# Mutating a minibinder against a Desulfovibrio YchJ-like protein

The target was a YchJ-like middle NTF2-like domain-containing protein from Desulfovibrio, possibly a single domain of it.

Target sequence: MTMPDTERIESTPELENTAACPCGSGKSYEECCAPYHEEKCWPQDTLTMLRTRYCAYAVGAWDYLEKTAWQSEDEEPVTAEMLKERSEGIDWLGLSILQSGRDEEEGCDYVDYMAAYVVDGVAREIGEHAYFKTVEDKLYYTGGVPLVREPVRREAPKVGRNDPCPCGSGKKYKKCCGKNA

Starting binder: RRRRKRFSFFFFLLLHAIESNPSSYPEFSSFLEDFLAFYYDARDDDDDDDDRASQYFSQLMRYARERLKQ

Structure prediction before any mutation:
Amino acid sequence: MTMPDTERIESTPELENTAACPCGSGKSYEECCAPYHEEKCWPQDTLTMLRTRYCAYAVGAWDYLEKTAWQSEDEEPVTAEMLKERSEGIDWLGLSILQSGRDEEEGCDYVDYMAAYVVDGVAREIGEHAYFKTVEDKLYYTGGVPLVREPVRREAPKVGRNDPCPCGSGKKYKKCCGKNA
Amino acid sequence: RRRRKRFSFFFFLLLHAIESNPSSYPEFSSFLEDFLAFYYDARDDDDDDDDRASQYFSQLMRYARERLKQ
Repeated sequence: MTMPDTERIESTPELENTAACPCGSGKSYEECCAPYHEEKCWPQDTLTMLRTRYCAYAVGAWDYLEKTAWQSEDEEPVTAEMLKERSEGIDWLGLSILQSGRDEEEGCDYVDYMAAYVVDGVAREIGEHAYFKTVEDKLYYTGGVPLVREPVRREAPKVGRNDPCPCGSGKKYKKCCGKNA
Repeated sequence: RRRRKRFSFFFFLLLHAIESNPSSYPEFSSFLEDFLAFYYDARDDDDDDDDRASQYFSQLMRYARERLKQ
């Protein structure tokens, strides 16, 4: 009488055969972001541009990040090599899109998002108010400003740069006592 | 003219790395503290703030390029 072997499911690990796209769409990478990274298509809306760029950081599609960013002639470009070097050791955990819309004063579209990652075993979160514009019928990422997620401010009087100056001048701190700080 | 200078996400990631491990970036310890205090609190489009942001941006670009030469 033979002992029954424990049946192992030898389907290849799901992650290897159907690797889920890091962008969080629920599709496989090959069906979702890979066509964009392989230059077969170009994002037609800001959410697709954002998701494909986030995914590019996660899988190392550095050329895609370089080509989809608008590079001003007056500024030195951020290259694929710089992006690769900066991204060493980062494991991306997820993307959370908070909102999107149009900034009428800037004349361009924006997306607010947070991205979570791990570096040296420590989980971190970073956020951006990202801008996009169309140049010659192609959409580009044009940079952004940080989204800040801070704990509750300390109750001790830490003067913000835009707060009224504590000296009583009626000016903003950054234009008064904070000018030299 | 009325907005803060935009930066590539590359720079936010670099700044975040420096902030997380300042001892590995000693040449930026004073720079980072000043930049973060100024940049995250400044929502006004002020010409002085824009000039300082541009100076910080140039320093970060120089640092990033020099690392690639090594």

All structures and outcomes here are computed predictions, and real binding may differ.

## Design 1: R2A

R2A left predicted binding essentially unchanged. Arg2, in the binder's N-terminal loop, had no persistent contact with the target, and neither did alanine. The starting sequence remained the incumbent.

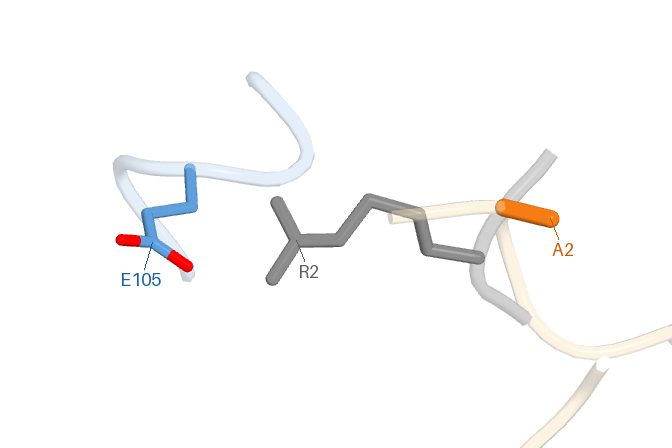
R2A near Glu105, with the old side chain gray, the new one orange and target residues blue. Dashes in these pictures mark polar contacts in a single prediction; the discussion ignores those that don't recur across predictions.

## Design 2: H16W, S20Q, M61Q

Together, H16W, S20Q and M61Q underperformed in silico. In the binder's first helix, His16 had hydrogen-bonded to target Tyr117 and rested against Ile126, while Ser20 hydrogen-bonded to target Arg124. Met61, in the third helix, had touched target Met82. The mutant could not be placed reliably, and no single mutation could be blamed.

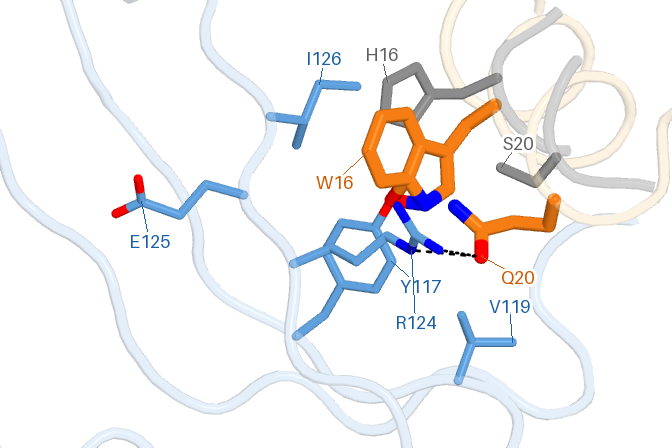
H16W and S20Q with target Tyr117, Arg124 and Ile126.

## Design 3: F9Q

With F9Q, the modelled interface deteriorated. Phe9, in the first helix, had nestled among target Tyr57, Trp92, Tyr113 and Ile126, its backbone hydrogen-bonded to Tyr141. Glutamine gave no dependable binding mode, probably because a flexible amide substitutes poorly for a ring in these aromatic surroundings.

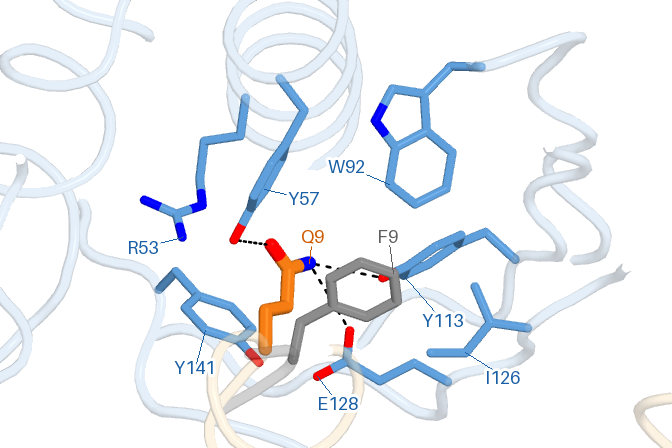
F9Q among target Tyr57, Trp92, Tyr113 and Ile126.

## Design 4: Y40I, A42D, R65Q

The combination of Y40I, A42D and R65Q was expected to hurt. Tyr40, in the second helix, had covered target Pro146 and Val148, loop residue Ala42 had grazed target Asn162, and Arg65, in the third helix, had formed a salt bridge with target Glu76. Losing either the ring or the positive charge might explain why the docking became uncertain.

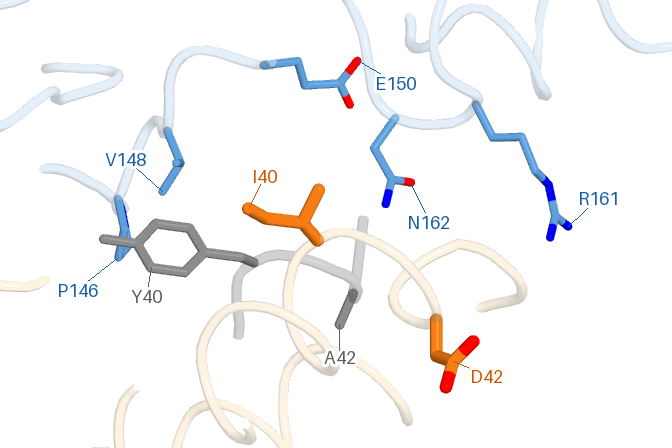
Y40I and A42D near target Pro146, Val148 and Asn162.

## Design 5: R6Y

R6Y reduced predicted binding. From the N-terminal loop, Arg6 had reached target Glu106 with a salt bridge, Thr142 with a hydrogen bond and Tyr131 through packing. The tyrosine mutant found no convincing position, suggesting that a bulky aromatic side chain could neither reproduce those contacts nor compensate for them.

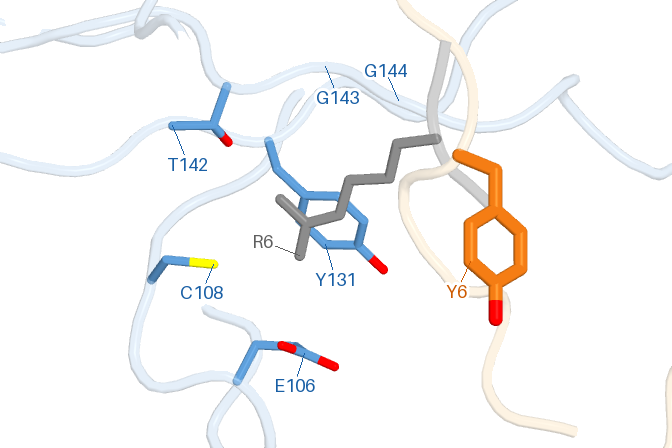
R6Y beside target Glu106, Tyr131 and Thr142.

## Design 6: F12K

F12K fell short of the incumbent in silico. Phe12, in the first helix, had lain across target Ile126, Glu128 and the strand from Gly144 to Pro146. Lysine left the complex poorly defined despite the nearby glutamate, so this surface probably favors a broad ring over a charged chain.

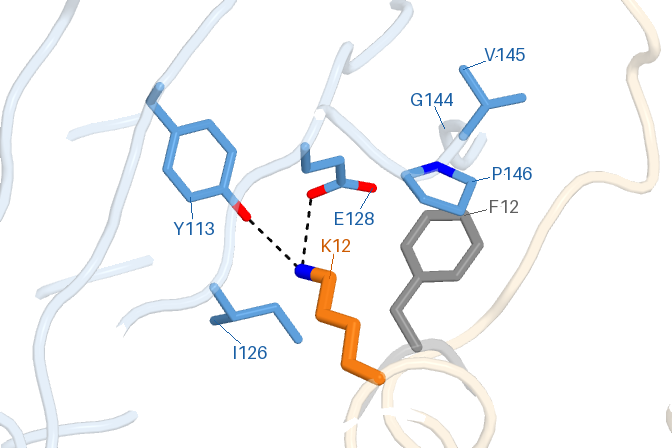
F12K against target Ile126, Glu128, Val145 and Pro146.

## Design 7: L14V, R52E, L68M

Predicted binding dropped with L14V, R52E and L68M. Leu14, in the first helix, had leaned on target Arg86. In the third, Leu68 had met target Glu81, Met82 and Glu85, while Arg52 sat near the like charge of target Arg161. Reversing that charge looked sensible electrostatically, but any benefit was hidden in a mutant that could not be docked with confidence.

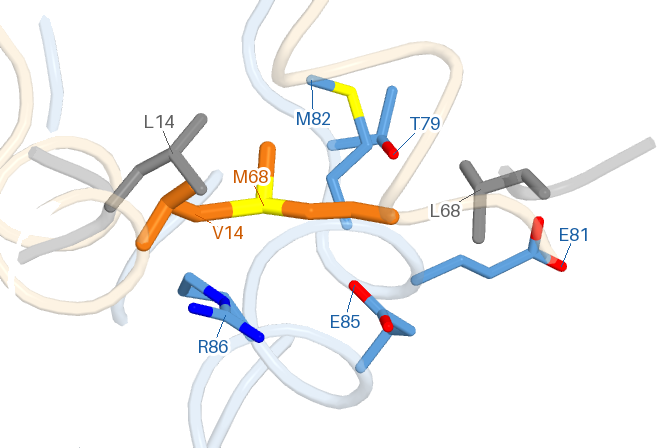
L68M and L14V, overlaid on the earlier design's pose, near target Met82, Glu85 and Arg86.

## Design 8: R4K, F9A, D49E

R4K, F9A and D49E made the modelled interface worse, leaving no trustworthy arrangement. Loop residue Arg4 had touched target Val145, and Asp49, in the third helix, had paired with target Arg161. Both mutations preserved charge, so removal of the Phe9 ring was the likeliest cause, though it was not isolated.

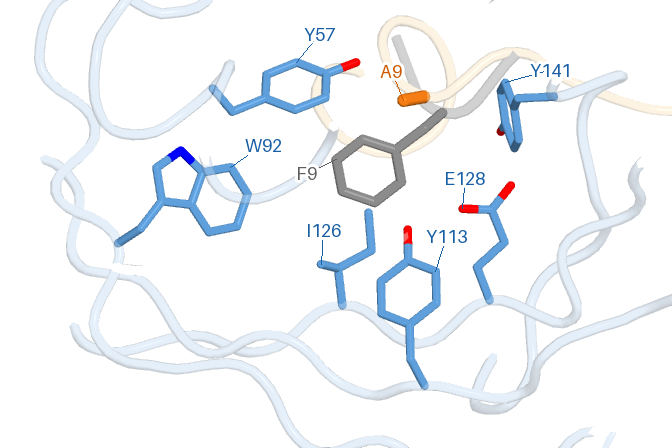
F9A among target Tyr57, Trp92 and Tyr113.

## Design 9: R6F, Y25D, A42N

The design carrying R6F, Y25D and A42N underperformed in silico, and its placement was unresolved. Binder loop residues Tyr25 and Ala42 had only brushed target Arg86 and Asn162, respectively. Suspicion therefore fell on the ring replacing Arg6, echoing R6Y, although the other mutations could have contributed.

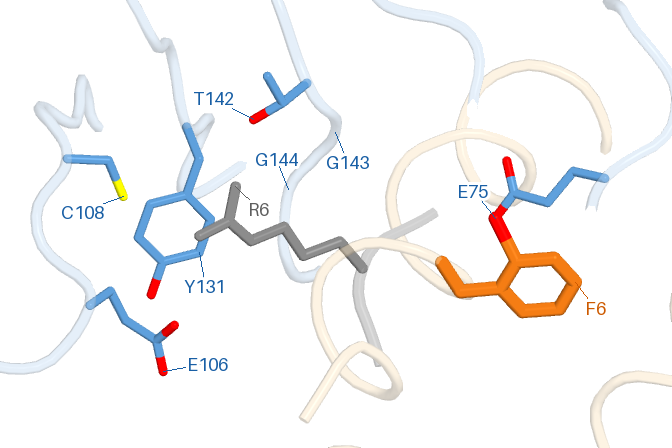
R6F beside target Glu106, Tyr131 and Thr142.

## Design 10: F9Y, L14R, A42L

F9Y, L14R and A42L were together expected to hurt, and no clear complex emerged. Tyrosine added a hydroxyl at the largely nonpolar Phe9 site, while arginine at position 14 would face the positive charge of target Arg86. Either could be costly, and the larger side chain at loop position 42 could not be excluded.

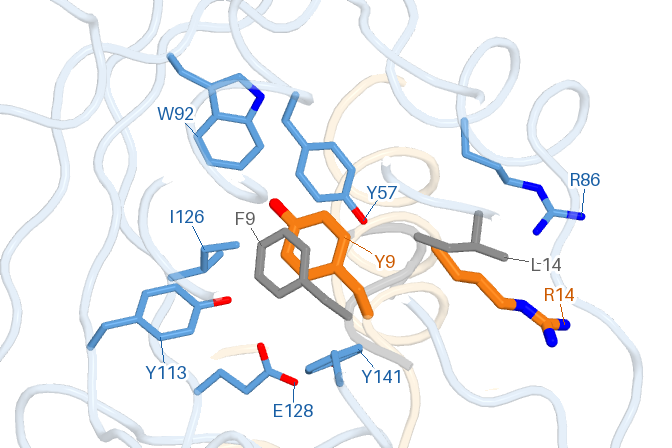
F9Y and L14R with target Tyr57, Arg86 and Trp92.

## Design 11: L14W

L14W greatly improved predicted binding. Like the leucine, Trp14 lay against target Arg86, so the gain came without a new partner. An indole offers a broad face for an arginine's aliphatic stem and may allow a cation–π interaction, a plausible explanation that the contacts alone did not establish. This design became the incumbent.

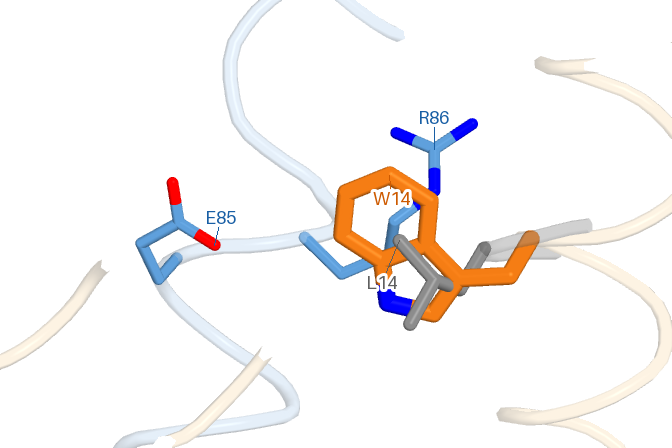
L14W next to target Glu85 and Arg86.

## Design 12: F10Y

Added to the new incumbent, F10Y made little difference to predicted binding. Both rings at this first-helix position contacted target Val78, Met82, Leu83 and Arg86, so the hydroxyl appeared to be tolerated. Elsewhere, binder Arg67 lost its packing against target Glu85. Phe10 was retained.

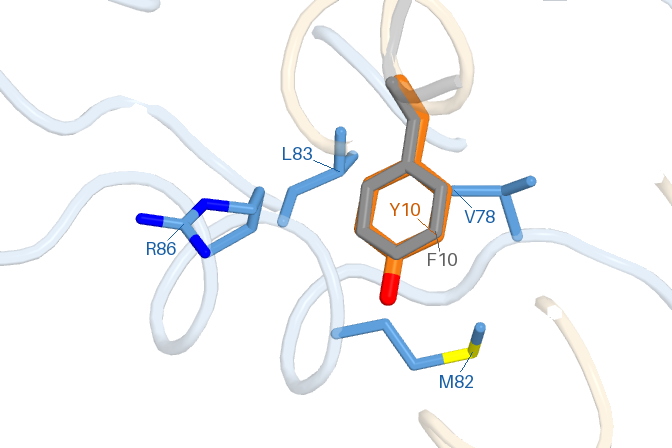
F10Y with target Val78, Met82, Leu83 and Arg86.

## Design 13: R6P, F12W, S58N

R6P, F12W and S58N outperformed the incumbent in silico by a wide margin, and all were carried forward. Pro6 gave up arginine's bonds to target Glu106 and Thr142 but stayed against Tyr131 and Gly144, perhaps stiffening the loop. Trp12 lost contact with target Glu128, kept Val145 and Pro146, and hydrogen-bonded to the Gly144 backbone, as an indole NH can and a phenyl ring cannot. In the third helix, Ser58 had lacked a regular partner, whereas Asn58 touched target Glu76 and hydrogen-bonded to its backbone.

Nearby, binder Leu13 exchanged target Tyr57 for Ile90, Phe9 lost target Tyr113, and Arg4 lost target Val145. Credit could not be divided among the mutations, but the salt bridge at position 6 was evidently dispensable in this combination.

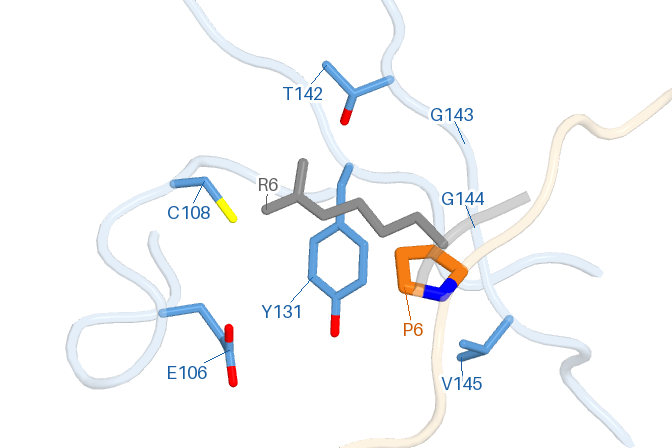
R6P with target Glu106, Tyr131 and Gly144.

## Design 14: P6E, F9H, R62Y

The modelled interface deteriorated sharply with P6E, F9H and R62Y, and the binder's position became uncertain. Glutamate replaced Pro6 near the acidic target Glu106, histidine put a smaller, polar ring at the Phe9 site, and tyrosine removed a salt bridge between third-helix Arg62 and target Glu76. Each was a plausible contributor.

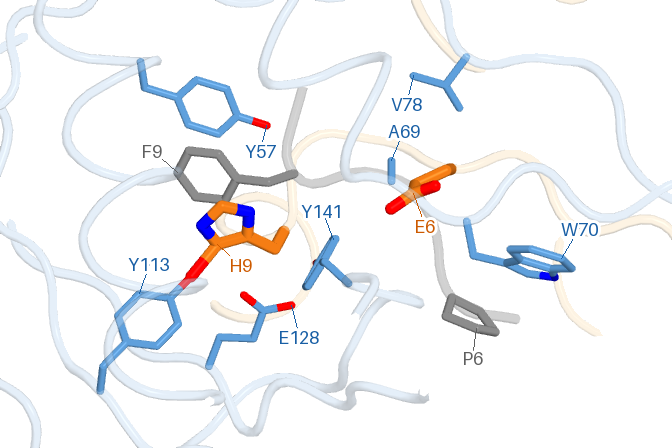
F9H and P6E, with target Tyr57, Tyr113, Glu128 and Tyr141.

## Design 15: F9S

F9S was expected to hurt badly. In the incumbent, Phe9 contacted target Tyr57, Trp92, Ile126 and Glu128, and with serine no credible docking remained. Serine could in principle keep the backbone hydrogen bond to target Tyr141, so the missing ring was the likely problem.

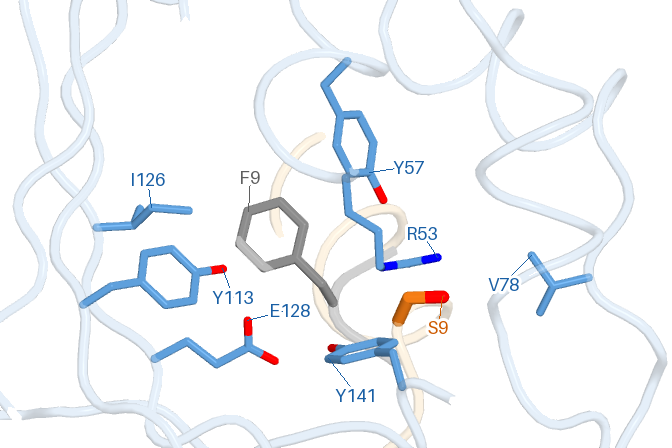
F9S among target Tyr57, Ile126, Glu128 and Tyr141.

## Design 16: D41E

Predicted binding held roughly steady after D41E. Asp41, in the second helix, had only skimmed target Lys158 and Arg161, and the longer glutamate made no lasting contact. Asp41 was kept.

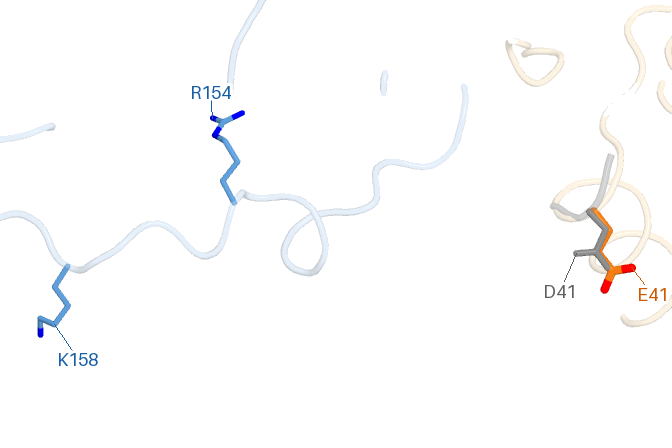
D41E near target Arg154 and Lys158.

## What the target wants

Design 13 was the best overall. With R6P, F12W, L14W and S58N, it far outperformed the start in silico and had a confidently modelled interface.

Final binder: RRRRKPFSFFFWLWLHAIESNPSSYPEFSSFLEDFLAFYYDARDDDDDDDDRASQYFNQLMRYARERLKQ

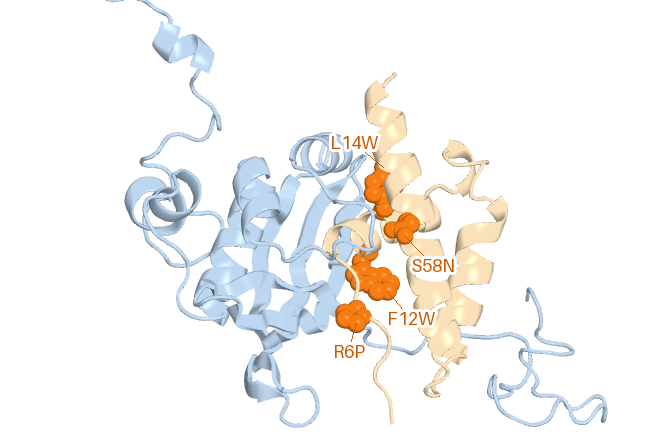
The final complex, with the target pale blue, the binder pale orange and the mutated side chains as orange spheres.

The predictions favor large, mostly aromatic side chains along the binder's first helix. Phenylalanine is preferred at position 9, against target Tyr57, Trp92 and Ile126. Every design replacing it fared worse, including the lone glutamine and serine mutations. Position 10 accepts phenylalanine or tyrosine, position 12 suits an aromatic ring over target Val145 and Pro146, and tryptophan at 14, against target Arg86, gave the only gain traceable to one mutation.

Pro6, Trp12 and Asn58 are favored as a set, with the latter two hydrogen-bonding to the target backbone. Binder His16 and Ser20 supply further hydrogen bonds, and Arg62, Arg65 and Arg67 pair with target Glu76 or Glu85, although their individual value was not tested.

The models argue against small or polar residues at 9, lysine at 12 and aromatic rings at 6. The mutations tried at the peripheral positions 2 and 41 offered no predicted advantage.